User: A glutamate on one of the target's strands lies near a lysine and an arginine, facing a nanobody's CDR3 loop. The target is an acyl dehydratase from Paracoccaceae, possibly just one domain of it.

Target sequence: MTIAFDFTVTTDRMEAFRSISGDDNPIHFDTFFARERGFDGPIVYGGLLIAEVSRLLGTALPGHGCVWQSLTMKFRRPLLVGERAQLEAEVKHETPPLGIRLIRLTISAGGRRIAEGEAMTLLPEPRSAREAAE

Starting nanobody: QVQLQESGGGLVQPGGSLRLSCAASGSITSNNLVGWYRQAPGKQREPVAISITVSNLRYAEPVKGRFTISRDNAQNKVYLQMNSLKPEDTAVYYCWLYELGLHRESWGQGTQVTVSS

The predicted pose of the binder on its target:
């Protein structure tokens, strides 16, 4: 099963992340600073790319109540603020009776690989099952 | 790609025990999930037990309290201790390994377990 989201990180979302994180690195807001560093403009926080993963895993994949066991992301190239991107999630393995999913993640924009990774999600065991196992 | 080879299957009476072993041709690391699946005649292959980490273990409901998975990363081995065996445990048992980061799974050839009087 493969699911994909298109998204764009706007300046208002960049400001929201700056506010909650305290990350004032000028690479994210100052066009001249970013261009001096070889980018075409301000670049998106890696944390906002992870937020898109959270939205996809929490809303688009079946299995409300799944929690993250692990997430690994590699950031290959920057994403520009305002640039349209796609997050793709491919379920590589799932074990419905055991509630384990292994999901391949890819973020791309303009034919470039922005980020790639893997998530493992778990369905928590029901409370009554844990109580019975006591 | 890791190669897996099971051993320890056989014929056993109800109530008996067996220990399955799985040898991996390459290293088993903390980035690997390992486990056991089984397939009974006419049924789909189903998970039995999965070791997410050495200490984070998941079991299918029909085997809880009877089967124990363990792993020895240093010796590249995975085990399944099967106690209180029932006729419905009769199946071919497969070792399974998944490499995080490589998005790659490996399967053994299977070992037959038959629980019969």

How should I read the effects of mutating this binder?

Expert: Every structure and change in binding here is predicted, and none is measured. Each variant is compared with the baseline, the best design so far. Numbering runs sequentially along each chain, without an antibody scheme.

User: What does Arg58→Thr in CDR2 do? The arginine hydrogen-bonds to the backbone of target Leu98 and Leu123 and lies against Leu98, Ile100 and Leu122.

Expert: Predicted affinity falls. The complex cannot be modelled reliably, so the new contacts are unknown, but threonine is probably too short to reach those backbone groups.

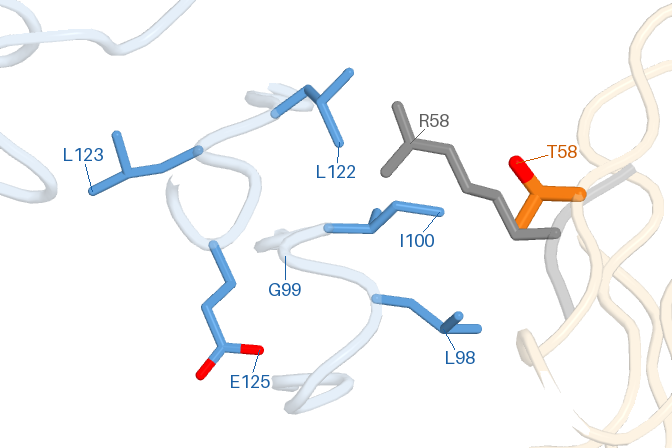
Arg58→Thr near target Leu98, Ile100 and Leu123, with the old side chain gray, the new one orange and target residues blue. Throughout, dashed lines are the polar contacts of just the one model drawn; the text follows the consensus of the predictions, so the two can differ.

User: And Arg58→Gly, at the same set of contacts?

Expert: Predicted affinity falls sharply, again without a dependable binding arrangement. Glycine has no side chain for packing or hydrogen bonding, and it may also loosen the binder's backbone.

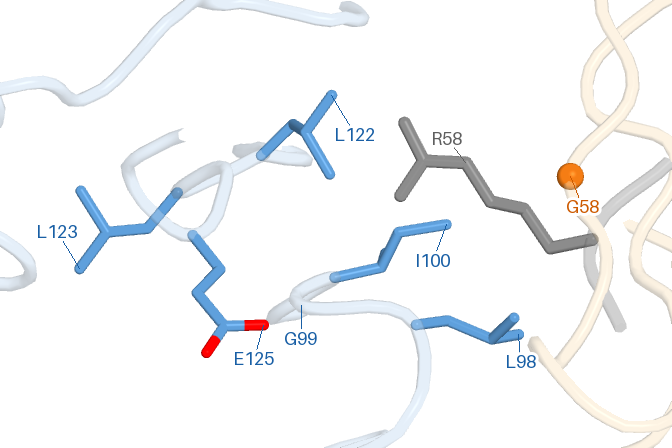
Arg58→Gly beside target Leu98, Ile100, Leu122 and Leu123.

User: Ile50 in CDR2 rests on target Thr95, Leu98 and Ile100. What about Ile50→Val?

Expert: The predicted effect is neutral, so Ile50 stays. Valine loses Thr95 but keeps the two hydrophobic partners, which may be enough. Binder Arg58 also gains a salt bridge with target Glu125.

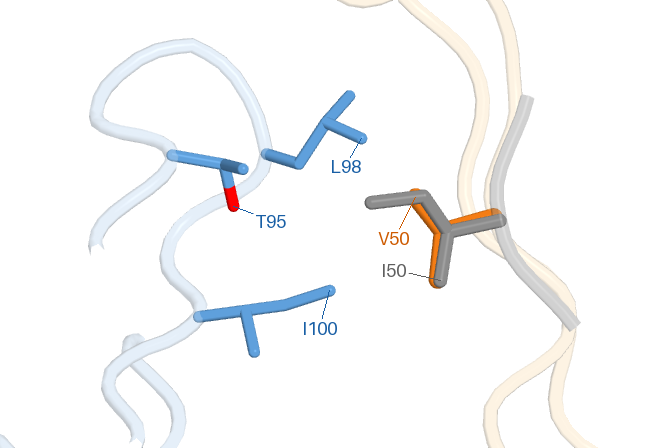
Ile50→Val with target Thr95, Leu98 and Ile100.

User: How does Arg58→His fare, given arginine's backbone hydrogen bonds and hydrophobic contacts?

Expert: It is expected to hurt. Histidine still touches target Ile100 and Leu122, but loses Leu98 and the hydrogen bonds. Binder Pro47 also leaves target Pro97, and binder Lys64 loses its salt bridge to Glu125. A short ring apparently cannot match arginine's reach.

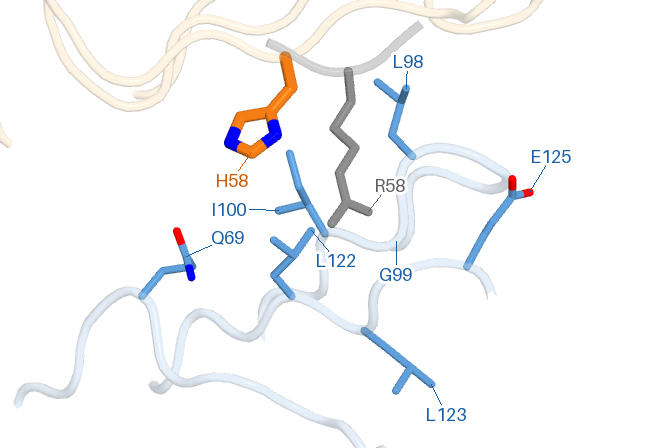
Arg58→His among target Leu98, Ile100, Leu122 and Leu123.

User: In CDR3, Tyr98 packs against target Lys92 and Leu102 and hydrogen-bonds to Glu118, that glutamate. What happens with Tyr98→Leu?

Expert: Predicted affinity rises, and this variant becomes the baseline. The leucine sits against target His93 instead. Binder Leu100 and His103 now reach target Leu102, and binder Pro47 meets Thr95. Some contacts go, including binder Tyr37's hydrogen bond to His93. The smaller side chain may let CDR3 settle better on the strands.

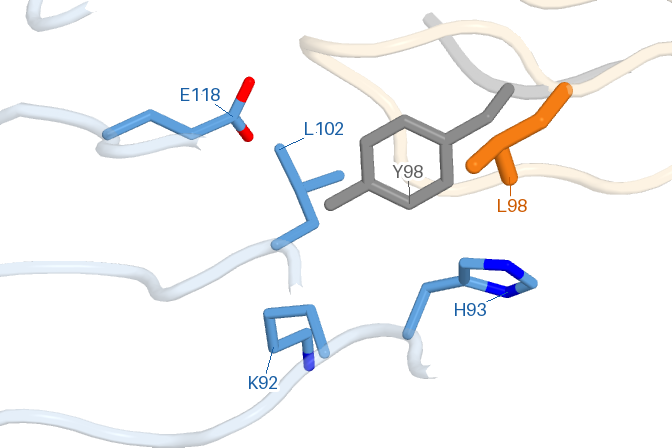
Tyr98→Leu with target Lys92, His93, Leu102 and Glu118.

User: Binder His103 touches target Lys92, Leu102 and Glu118, with a hydrogen bond to the glutamate. What does His103→Arg do?

Expert: The predicted effect is strongly negative. Arginine forms a salt bridge with Glu118, but loses Leu102 and brings its positive charge close to target Lys92 and Arg104. Repulsion from those neighbors probably outweighs the new ion pair.

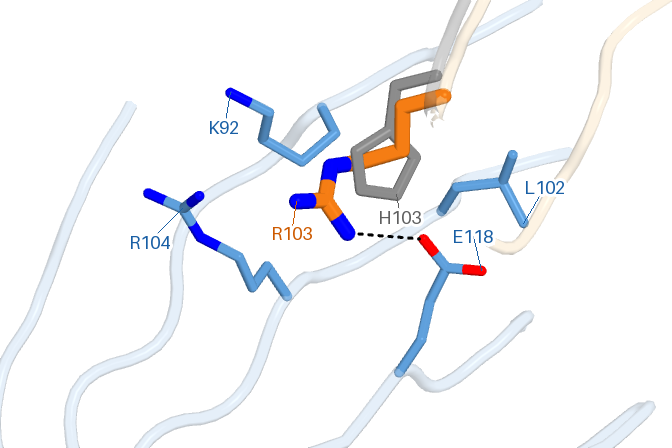
His103→Arg beside target Lys92, Leu102, Arg104 and Glu118.

User: Tyr59 in CDR2 only grazes target Leu98. What about Tyr59→Leu?

Expert: Predicted affinity is essentially unchanged, and the baseline stands. Leucine makes the same glancing contact, suggesting that this position contributes little.

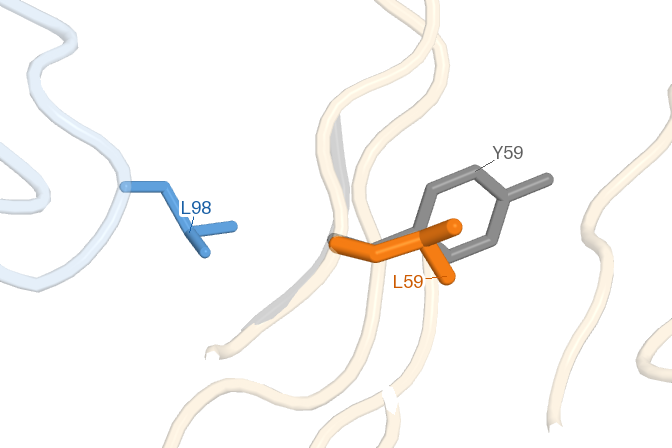
Tyr59→Leu near target Leu98.

User: In this baseline, Arg58 has its earlier contacts plus a salt bridge to target Glu125. How does Arg58→Trp do?

Expert: Predicted affinity decreases greatly, and no trustworthy complex emerges. Tryptophan is large, but its rigid, uncharged ring presumably cannot replace a flexible chain with a charged, hydrogen-bonding tip.

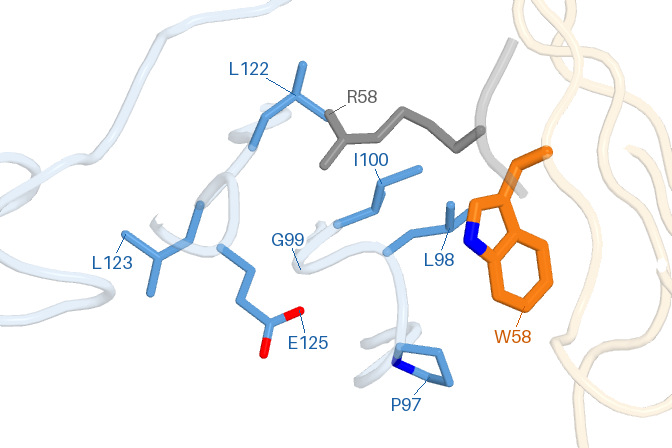
Arg58→Trp near target Leu98, Ile100, Leu122, Leu123 and Glu125.

User: Ile52 in CDR2 nestles against target Gln69, Ile100, Met120 and Leu122. What is the effect of Ile52→Phe?

Expert: It is expected to hurt badly. The modelled placement is too uncertain to show contacts. The ring may be too bulky for this spot, even though its hydrophobic character suits the surroundings.

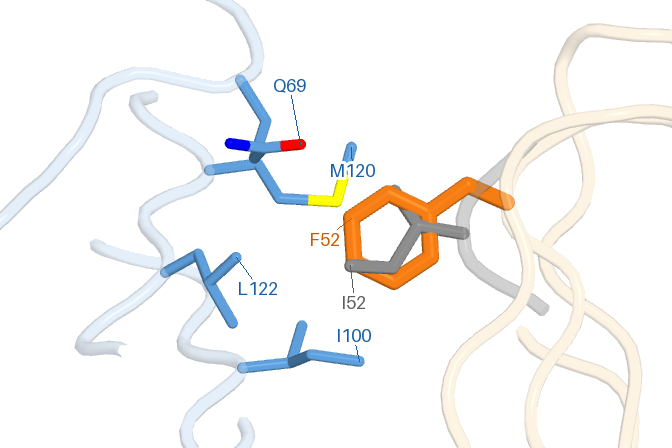
Ile52→Phe with target Gln69, Ile100, Met120 and Leu122.

User: What about His103→Phe, where histidine meets target Lys92 and Leu102 and hydrogen-bonds to Glu118?

Expert: The predicted effect is positive, giving a new baseline. Phenylalanine gives up the hydrogen bond but lies across Lys92, Leu102, Arg104 and Glu118, while binder Leu98 gains target Leu102. Long charged side chains have nonpolar stems, and a neutral ring can probably rest on them without repulsion.

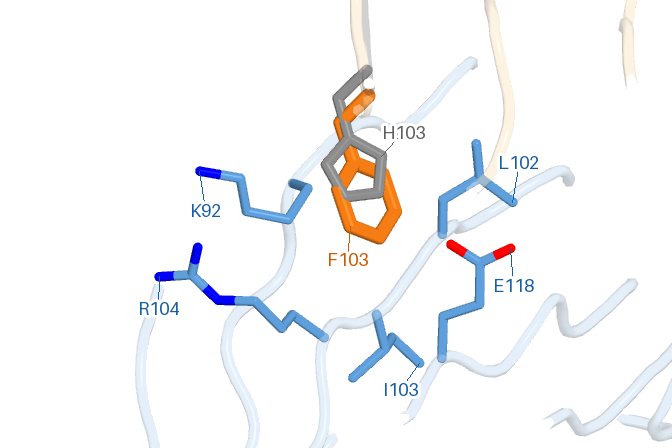
His103→Phe among target Lys92, Leu102, Arg104 and Glu118.

User: Consider Ile52→Phe + Thr53→Arg in CDR2. Ile52 contacts target Gln69, Ile100, Met120 and Leu122, while Thr53 just brushes Gln69.

Expert: Predicted affinity decreases. Phe52 touches target Ser70 and Met120 but misses Ile100 and Leu122, and Arg53 finds no lasting partner. Binder Gly101 loses its backbone hydrogen bond to Glu118, though binder Glu105 gains a hydrogen bond to His93. Phenylalanine is the likelier cause, given its result alone, but arginine's share is unknown.

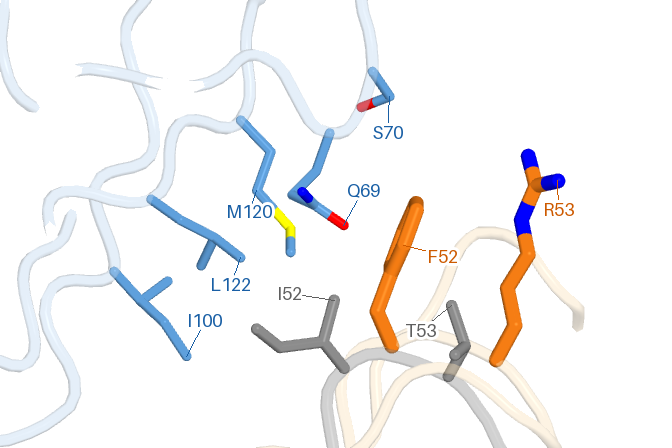
Ile52→Phe + Thr53→Arg near target Gln69, Ser70, Ile100, Met120 and Leu122.

User: Val54 in CDR2 has no consistent contact with the target. What does Val54→Glu do?

Expert: There is no clear predicted change, so valine stays. Glutamate also remains out of contact, probably facing solvent. Binder Lys64 loses its salt bridge to target Glu125 at no evident cost.

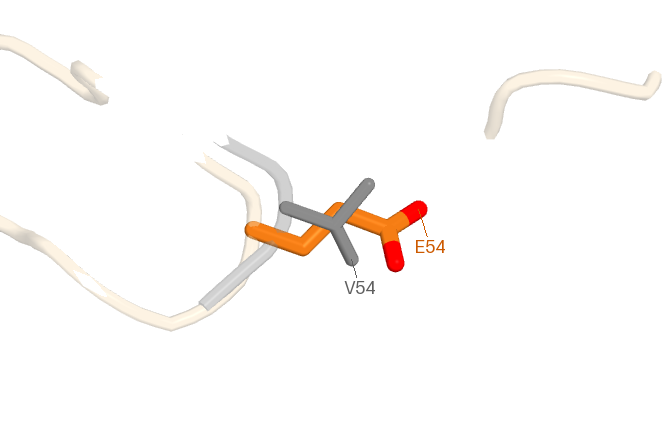
Val54→Glu, with no target residue near enough to draw.

User: How about Asn56→Leu + Leu102→Thr? Asn56 in CDR2 hydrogen-bonds to target Gln69, and the binder's Leu102 in CDR3 makes no regular contact.

Expert: Predicted affinity increases, and both mutations join the baseline. Leu56 packs against Gln69, which binder Ile52 no longer touches, and Thr102 stays clear of the target. Packing may serve better than an exposed hydrogen bond, or a more polar loop residue may help. Neither mutation is tested alone, so the credit cannot be assigned.

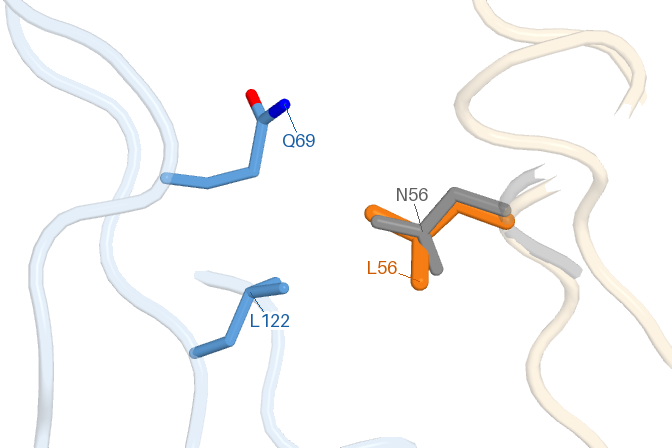
Asn56→Leu, part of the double mutation, near target Gln69 and Leu122.

User: What does Ile50→Leu do to the patch of target Thr95, Leu98 and Ile100 that isoleucine covers?

Expert: The predicted effect is negative. Leucine keeps Leu98 and Ile100 and loses Thr95, while binder Arg58 comes off Ile100. Valine lost Thr95 without a penalty, so shape is the likelier explanation: isoleucine and valine branch next to the backbone, whereas leucine branches farther out and may disturb Arg58.

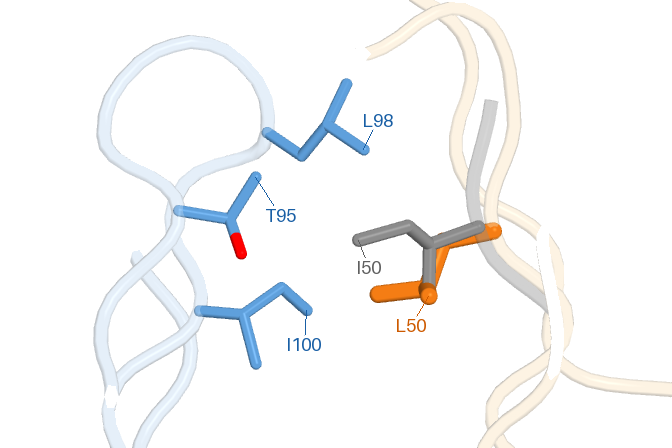
Ile50→Leu with target Thr95, Leu98 and Ile100.

User: Binder Phe103 spans target Lys92, Leu102, Arg104 and Glu118. What about Phe103→Ile?

Expert: This mutation is expected to hurt. Isoleucine retains Lys92 and Leu102 but falls short of Arg104 and Glu118. Being hydrophobic seems insufficient here without the breadth of a ring.

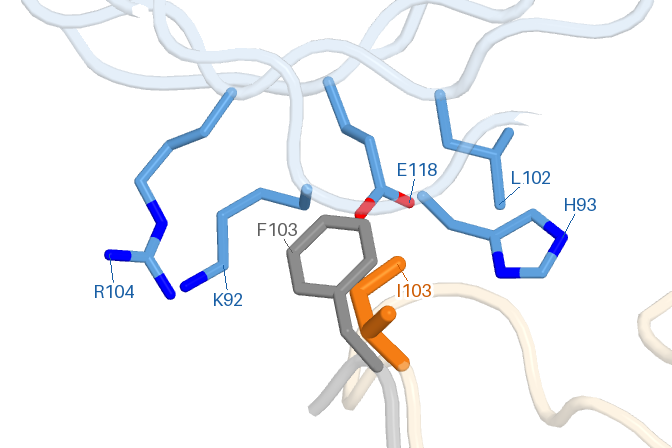
Phe103→Ile beside target Lys92, Leu102, Arg104 and Glu118.

User: In CDR3, Trp96 lies against target His93, and Leu100 against target Leu102. How does Trp96→Tyr + Leu100→Tyr fare?

Expert: Predicted affinity falls. Tyr96 keeps His93 and adds a hydrogen bond to it, and Tyr100 touches Leu102 and Met120. However, binder Leu33 loses Met120 and binder Ile50 loses Thr95. The pair may shift the surrounding packing, though neither mutation can be singled out.

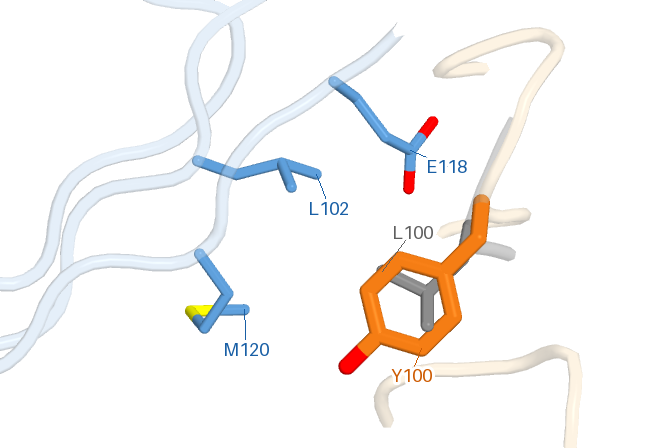
Leu100→Tyr, part of the double mutation, near target Leu102, Glu118 and Met120.

User: And binder Leu100→Ile, where the leucine touches target Leu102?

Expert: Predicted affinity holds level, and leucine stays. Isoleucine adds target Met120, and binder Phe103 gains target Ile103, but binder Gly101 loses its backbone hydrogen bond to Glu118. The gains and the loss may cancel.

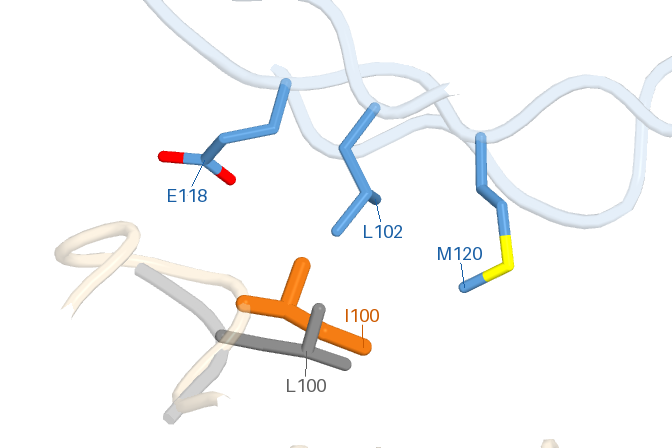
Binder Leu100→Ile with target Leu102, Glu118 and Met120.

User: What about Tyr59→Thr + Leu98→Ile? Tyr59 skims target Leu98, while the binder's own Leu98 sits on target His93 and Leu102.

Expert: The predicted effect is neutral, so neither is kept. Ile98 holds the same partners, Thr59 only brushes target Leu98 and Glu125, and binder Tyr37 gains a hydrogen bond to Thr95. Either aliphatic shape seems to fit binder position 98.

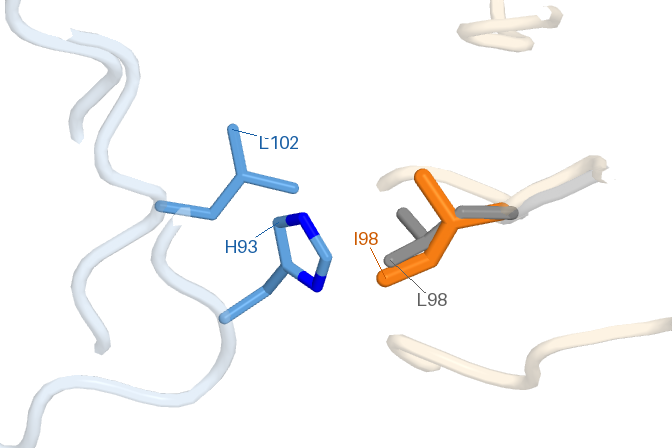
Binder Leu98→Ile, part of the double mutation, with target His93 and Leu102.

User: Which design is best overall?

Expert: It carries Asn56→Leu + Tyr98→Leu + Leu102→Thr + His103→Phe. Its predicted affinity is far above that of the starting nanobody, although the modelled interface is only moderately certain.

Final nanobody: QVQLQESGGGLVQPGGSLRLSCAASGSITSNNLVGWYRQAPGKQREPVAISITVSLLRYAEPVKGRFTISRDNAQNKVYLQMNSLKPEDTAVYYCWLLELGTFRESWGQGTQVTVSS

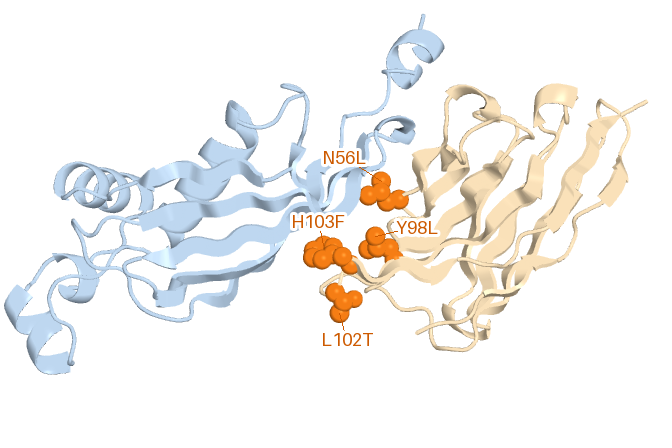
The final complex, with the target pale blue, the binder pale orange and side chains that differ from the start as orange spheres.

User: What does this target want from a binder?

Expert: The predictions favor a CDR2 that covers the hydrophobic surface of target Leu98, Ile100, Met120 and Leu122. That means isoleucine or valine at binder position 50, isoleucine at 52, and arginine at 58 to reach the target's backbone and Glu125.

In CDR3, they favor leucine or a similar aliphatic residue at binder positions 98 and 100, against target Leu102, and a neutral aromatic ring at 103 across target Lys92, Arg104 and Glu118. Binder Trp96 on target His93 is best left in place, and Leu56 with Thr102 is favored as a pair. Binder positions 54 and 59 appear tolerant.

They argue against replacing Arg58, putting leucine at 50 or phenylalanine at 52, and combining tyrosines at 96 and 100. They also argue against positive charge at 103, because the target's inviting glutamate has a lysine and an arginine close by.